# Side-chain swaps in a nanobody against a DUF3892 protein

The target is a DUF3892 domain-containing protein from Paraburkholderia.

Target sequence: MALRIQVLCISKTNRQRRHEAISHIGGKNADGSRWNMREKDAINGIETGKWNFYVVGGGETADVFVWQTPQGHKYLRTGHDMTIADNLLGLPECPINGCR

Starting nanobody, numbered sequentially rather than by an antibody scheme: QVQLVESGGGLVQTGGSLRLSCAASGRTFSRLNMGWFRQAPGKEREFVSSIRGSDGSTFYANSVKGRFTISRDNAKNTVYLQMNSLKAEDTAVYYCAALDVAGLPLTESAMVDYWGQGTQVTVSS

Structure prediction before any mutation:
Amino acid sequence: MALRIQVLCISKTNRQRRHEAISHIGGKNADGSRWNMREKDAINGIETGKWNFYVVGGGETADVFVWQTPQGHKYLRTGHDMTIADNLLGLPECPINGCR
Amino acid sequence: QVQLVESGGGLVQTGGSLRLSCAASGRTFSRLNMGWFRQAPGKEREFVSSIRGSDGSTFYANSVKGRFTISRDNAKNTVYLQMNSLKAEDTAVYYCAALDVAGLPLTESAMVDYWGQGTQVTVSS
Repeated sequence: MALRIQVLCISKTNRQRRHEAISHIGGKNADGSRWNMREKDAINGIETGKWNFYVVGGGETADVFVWQTPQGHKYLRTGHDMTIADNLLGLPECPINGCR
Repeated sequence: QVQLVESGGGLVQTGGSLRLSCAASGRTFSRLNMGWFRQAPGKEREFVSSIRGSDGSTFYANSVKGRFTISRDNAKNTVYLQMNSLKAEDTAVYYCAALDVAGLPLTESAMVDYWGQGTQVTVSS
């Protein structure tokens, strides 16, 4: 059974293309400590059944999915089609200590 | 790639003690979350204990709290499981495990990035 983990923050790149925009995701453990994970490792874990992710905004949960460009580049995004808001990209930047 | 090699298993009487070791090779050991799982015959692999690389926090299954102690030696790239007051129910193959994610505690087998080969622990009366 894959863990279901809340994402609280992201680390953005200086890249403009959506599939390159996020380098890391992060959040908090139950004990208050923070975790931090490269996007590619998050994707691999979703695809191998280690975990799944969700985002909470405005009282609603949104599942995170693995998306793929026509060229085959994978990335994380909430929503199952492009008309749905990208709640992952809208998250605040992770604290600097959580990125190191 | 990380390789994990367990040692220290064997036969011990009820009430006895064993110390398991797991040597890690390859990547930077100090950031790995390390732990132990066990599997008794006919049962699923279950969490025993882990130690988080980022802050050294330790985690234990309720069945082993107070009897088992996990520790790590970053200079030797080794994690240890000291098992005291052993019971017949502790008989299992013990697997070293690692999770390479900063800050995320290793608490479930599905999270594991790297497994060791396992070492047999047998507790007899």

The structures and binding effects described here all come from computation, not from measurement.

## G103R

In the nanobody's CDR3 loop, G103 hydrogen-bonds through its backbone to the target's N29. True or false: G103R changes predicted binding very little?

False; predicted binding deteriorates sharply, and no reliable bound structure emerges. Glycine needs little room and allows unusual backbone angles, and arginine may forfeit either advantage. The starting design remains the current lead.

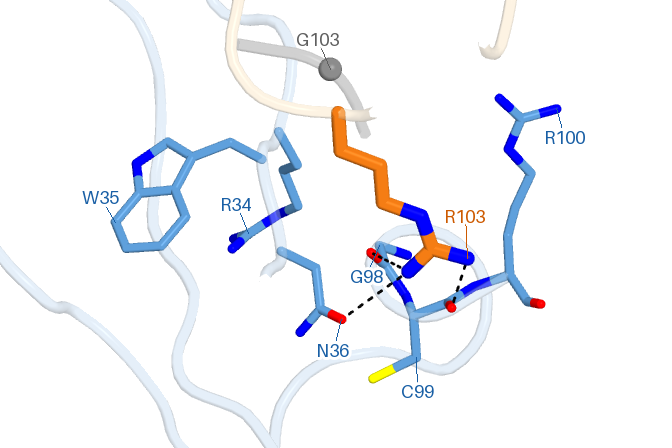
G103R near the target's R34, W35 and N36, with the old side chain gray, the new one orange and target residues blue. Each close-up shows one of several predicted models, with close polar atoms joined by dashes; only those that persist from model to model count as bonds in the text.

## A110R

The binder's A110, also in CDR3, only grazes the target's M1, G49 and K50. Might the A110R variant be expected to bind more poorly?

No; it should bind better. R110 hydrogen-bonds to the backbone of the target's M1 and rests against L3. Arginine's length probably lets it offer both a greasy stem and a polar tip where alanine falls short. This variant becomes the current lead.

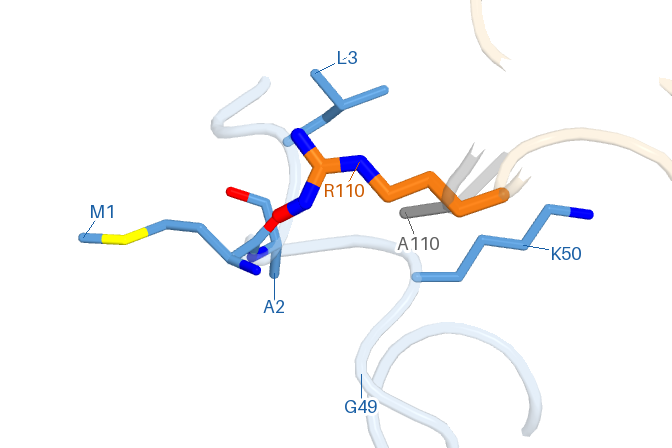
A110R with the target's M1, L3 and K50.

## L104M

The binder's L104, in CDR3, lies against the target's W35 and W51. Imagine a version that differs from the current lead only by L104M. How would its affinity compare?

Predicted affinity is lower. Methionine keeps W35 but trades W51 for M37, suggesting a poorer fit between the tryptophans.

Other contacts shift too. In CDR2, R52 loses its salt bridge to the target's D31 and its hydrogen bond to S33, bonding to the R34 backbone instead. The backbone bond to the target's N36 passes from A102 to G103, and the binder's V101 reaches the target's D41. The swap is dropped.

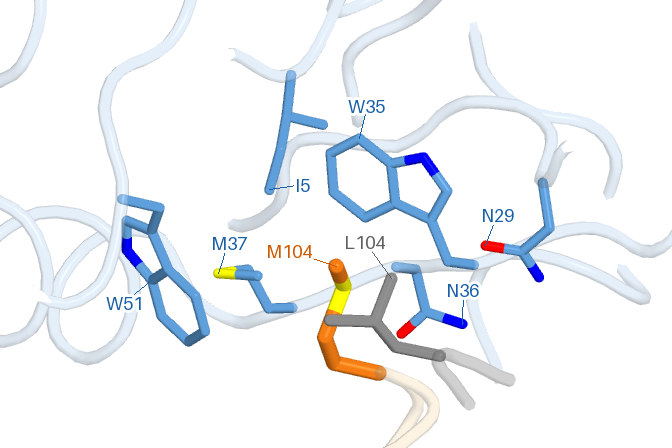
L104M among the target's W35, M37 and W51.

## G103A

The binder's G103 contributes a backbone hydrogen bond to the target's N29. Would you expect G103A to loosen the nanobody's hold?

Yes, the predicted hold loosens greatly, with no convincing placement on the target. Since even a methyl group is costly, arginine's charge is unlikely to be the whole explanation at this position. Glycine stays.

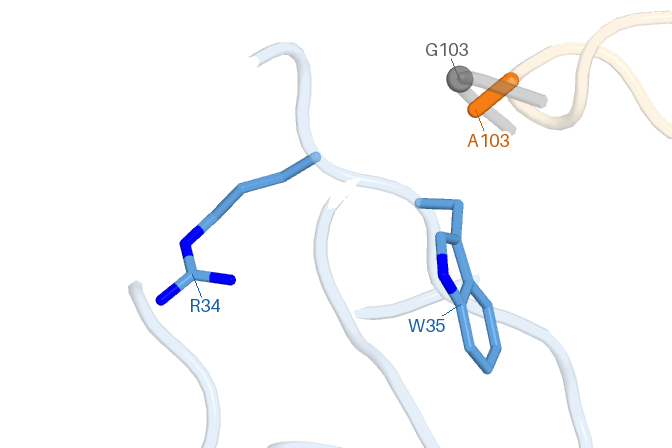
G103A beside the target's R34 and W35.

## R110H

The binder's R110 bonds to the target's M1 backbone and leans on L3. True or false: R110H leaves predicted binding nearly unchanged?

False; it falls steeply, and the complex cannot be modelled with confidence. Histidine may lack the reach, but the starting design manages with alanine, so an awkwardly fitting ring may also contribute. Arginine stays.

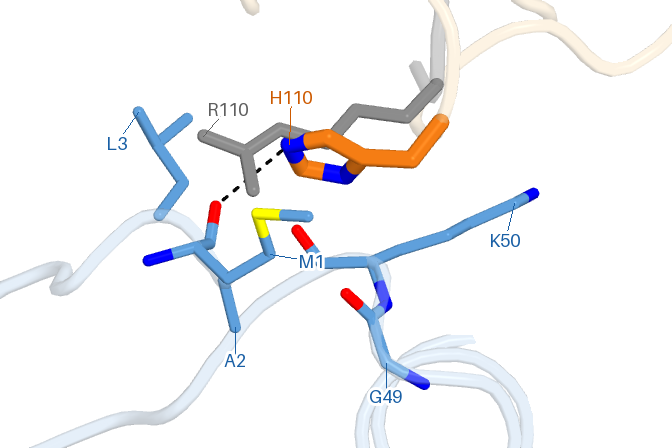
R110H with the target's M1, L3 and K50.

## L104I

The binder's L104 touches the target's W35 and W51. Might the L104I variant be expected to bind more poorly?

Yes, poorer binding is expected. Isoleucine touches the same tryptophans, so the contacts do not explain the loss. Branching nearer the backbone may make the fit less comfortable. The current lead is unchanged.

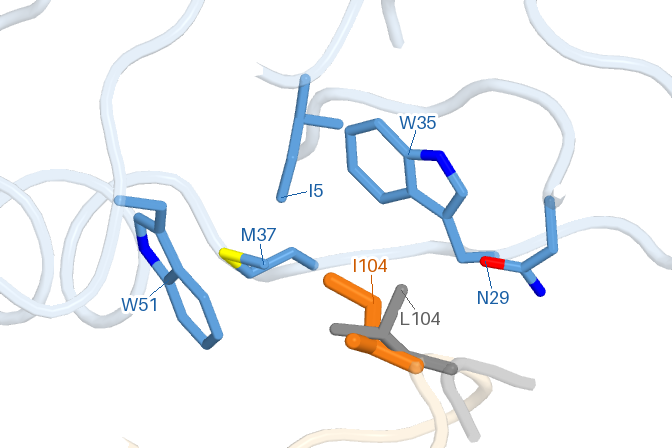
L104I among the target's I5, W35 and W51.

## L104H

Now imagine L104H, which replaces that same leucine against the target's W35 and W51. How would affinity compare with the current lead?

It is computed to be lower. Histidine keeps W35 but loses W51, and the binder's R110 loses its bond to the target's M1. A flat, polar ring probably suits this hydrophobic patch less well than leucine, which is retained.

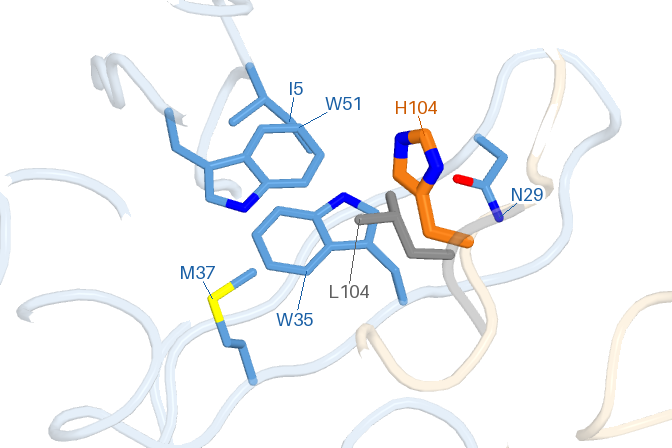
L104H among the target's W35, M37 and W51.

## R110P

The binder's R110 engages the target's M1 and L3. Would you expect R110P to loosen the hold?

Yes, the prediction is far weaker and gives no dependable bound arrangement. Proline cannot supply arginine's side-chain hydrogen bond, and its constrained backbone may distort CDR3. The swap is discarded.

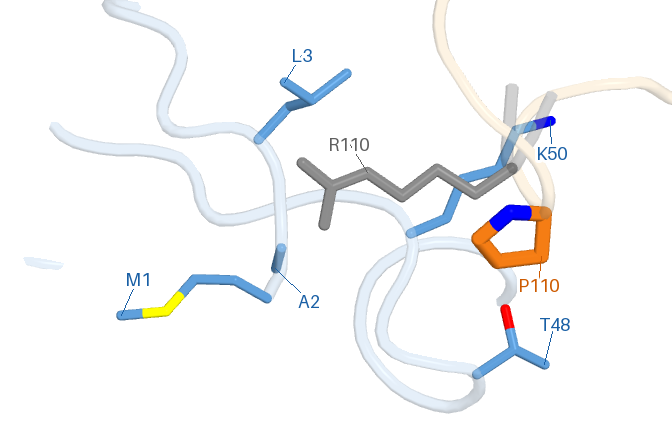
R110P laid onto the earlier design's pose, near the target's M1, L3 and K50.

## V101W

In the current lead, CDR3's V101 sits against the target's M37. True or false: V101W makes little difference to predicted binding?

False; predicted binding is much worse, and the nanobody's position becomes uncertain. Tryptophan offers more hydrophobic surface, but a site that accommodates valine may have no space for it. Valine stays.

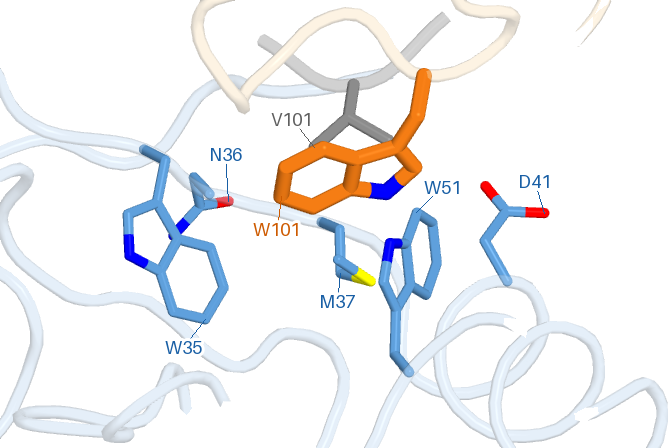
V101W near the target's M37, D41 and W51.

## V101R

The binder's V101 makes a nonpolar contact with the target's M37. Might the V101R variant be expected to bind more poorly?

Yes, far poorer binding is expected, without a trustworthy model of the complex. The target's acidic D41 is nearby but evidently offers no rescue. Together with tryptophan, this suggests that large side chains fit badly here. The current lead stands.

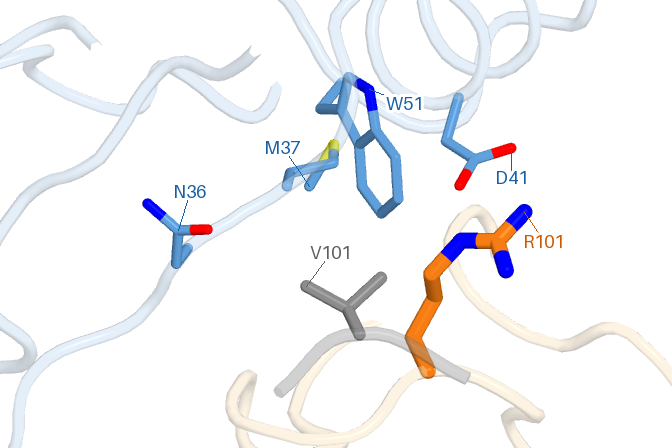
V101R near the target's M37 and D41.

## D113L

The binder's D113, late in CDR3, forms a salt bridge with the target's K50. Imagine changing only this residue, by D113L. How would affinity compare?

Predicted affinity is far lower, and no binding mode is well supported. Leucine is similar in size to aspartate but cannot pair with lysine's charge, so the salt bridge probably matters. Aspartate is kept.

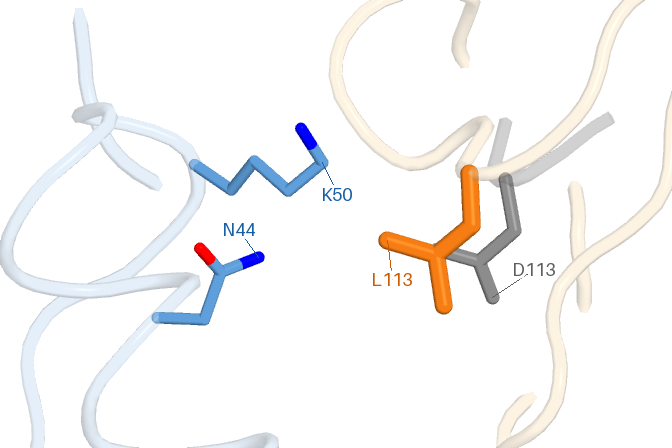
D113L with the target's N44 and K50.

## L99P

In the current lead, L99, early in CDR3, only brushes the target's K50 and W51. Would you expect L99P to loosen the hold?

Yes, the modelled hold weakens drastically, leaving no credible docked structure. Such light contacts hardly explain this. More likely, proline's rigid ring and missing backbone NH disturb the base of the loop. Leucine stays.

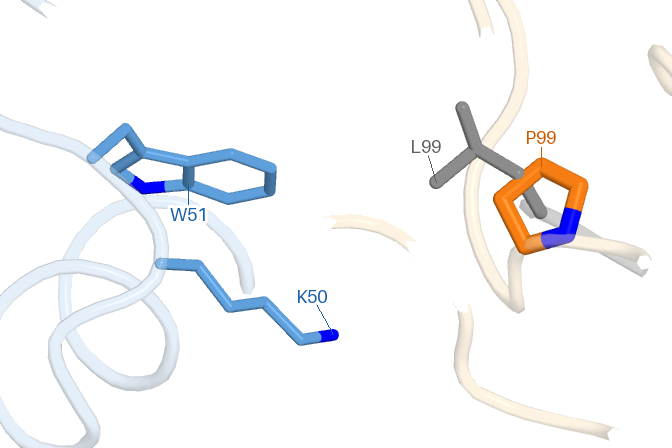
L99P near the target's K50 and W51.

## G103N

The binder's G103 reaches the target's N29 through a backbone hydrogen bond. True or false: G103N has little effect on predicted binding?

False; predicted binding deteriorates greatly. Yet asparagine keeps that bond, adds one to the target's R34 backbone and touches W35. The binder's L104 also gains the target's I5, while R110 loses L3.

These contacts do not account for so large a drop. With arginine and alanine also costly, the loop plausibly depends on glycine's smallness or flexibility, and glycine is retained.

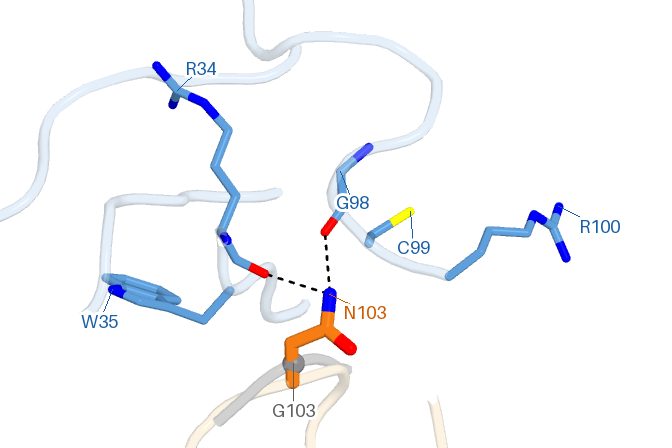
G103N beside the target's R34 and W35.

## A102F

The binder's A102, in CDR3, forms a backbone-to-backbone hydrogen bond with the target's N36. Might the A102F variant be expected to bind more poorly?

No; it should bind much better. Phenylalanine preserves the bond and lays its ring against the target's N36, G98 and R100. It probably covers surface that alanine leaves unused, since even polar residues offer flat faces and carbon stems to lie against. This variant, carrying A110R and A102F, becomes the current lead.

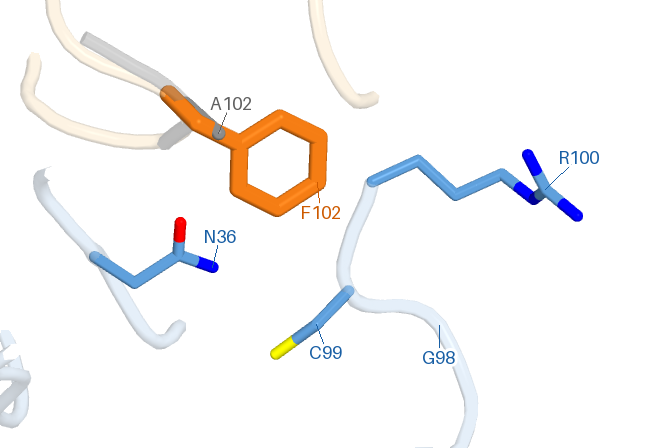
A102F with the target's N36, G98 and R100.

## F102Y

The binder's F102 bonds to the target's N36 backbone and covers N36, G98 and R100. Imagine the current lead with F102Y as its only change. How would affinity compare?

Predicted affinity is roughly unchanged. Tyrosine makes the same contacts, and its hydroxyl seems neither to help nor to hinder. Phenylalanine is carried forward.

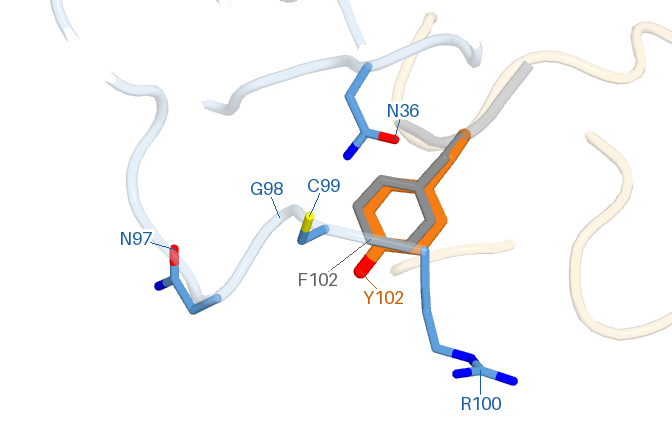
F102Y with the target's N36, G98 and R100.

## L104I alongside F102

With F102 in place, the binder's L104 still lies against the target's W35 and W51. Would you expect L104I to loosen the hold in this setting?

Yes, it is again predicted to loosen. Isoleucine keeps both tryptophans, and the binder's F102 even gains W35, so the contacts leave the decline unexplained. The repeated result points to a preference for leucine's shape, and leucine stays.

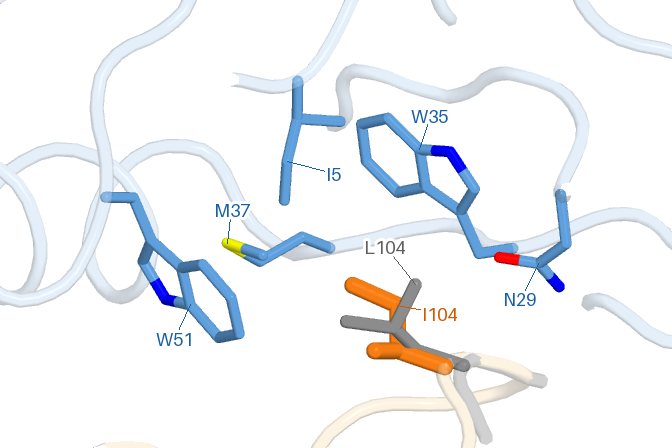
L104I among the target's W35, M37 and W51.

## F102R

The binder's F102 rests on the target's N36, G98 and R100, with its backbone bonded to N36. True or false: F102R changes predicted binding very little?

True. Arginine keeps the backbone bond and still lies against N36 and R100. It loses G98 but hydrogen-bonds to the R100 backbone, which may compensate. A sizeable side chain seems to matter more here than an aromatic one. The current lead keeps phenylalanine.

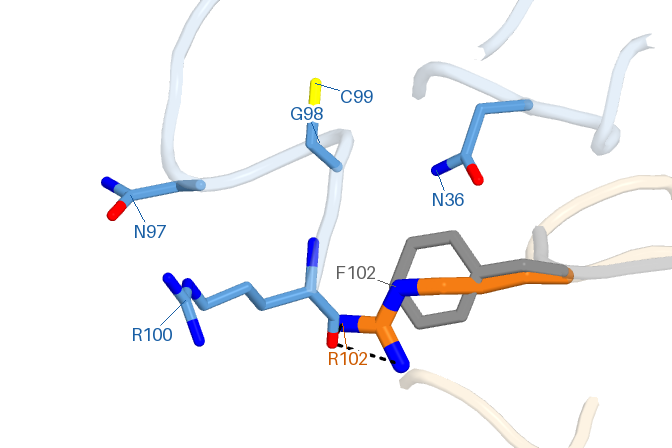
F102R with the target's N36, G98 and R100.

## What this target wants from a binder

The best design overall carries A102F and A110R. It is predicted to bind far better than the start, with a confidently modelled interface.

Final sequence: QVQLVESGGGLVQTGGSLRLSCAASGRTFSRLNMGWFRQAPGKEREFVSSIRGSDGSTFYANSVKGRFTISRDNAKNTVYLQMNSLKAEDTAVYYCAALDVFGLPLTESRMVDYWGQGTQVTVSS

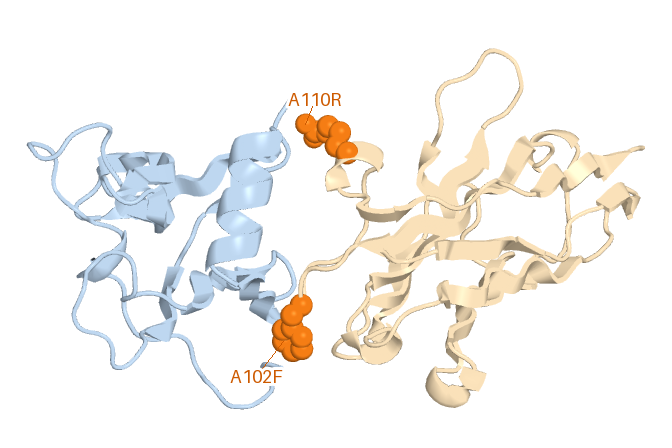
The final complex, with the target pale blue, the binder pale orange and the side chains that differ from the start as orange spheres.

The predictions favor an interface carried mostly by CDR3. Binder position 102 benefits from a large side chain against the target's N36 and R100, with phenylalanine, tyrosine and arginine about equal. At 110, arginine is preferred, reaching the target's M1 and L3.

They also favor keeping compact V101 against the target's M37, glycine at 103, leucine at 104 against W35 and W51, and acidic D113 opposite K50. The binder's R52 (with D31 and S33), P105 (with N29) and M111 (with L3, K50 and W51) complete the modelled interface, but their importance is untested.

The predictions argue against bulk at 101, side chains at 103, proline at 99 or 110, histidine at 110 and loss of the acid at 113. At 104, even leucine's close relatives are expected to weaken binding.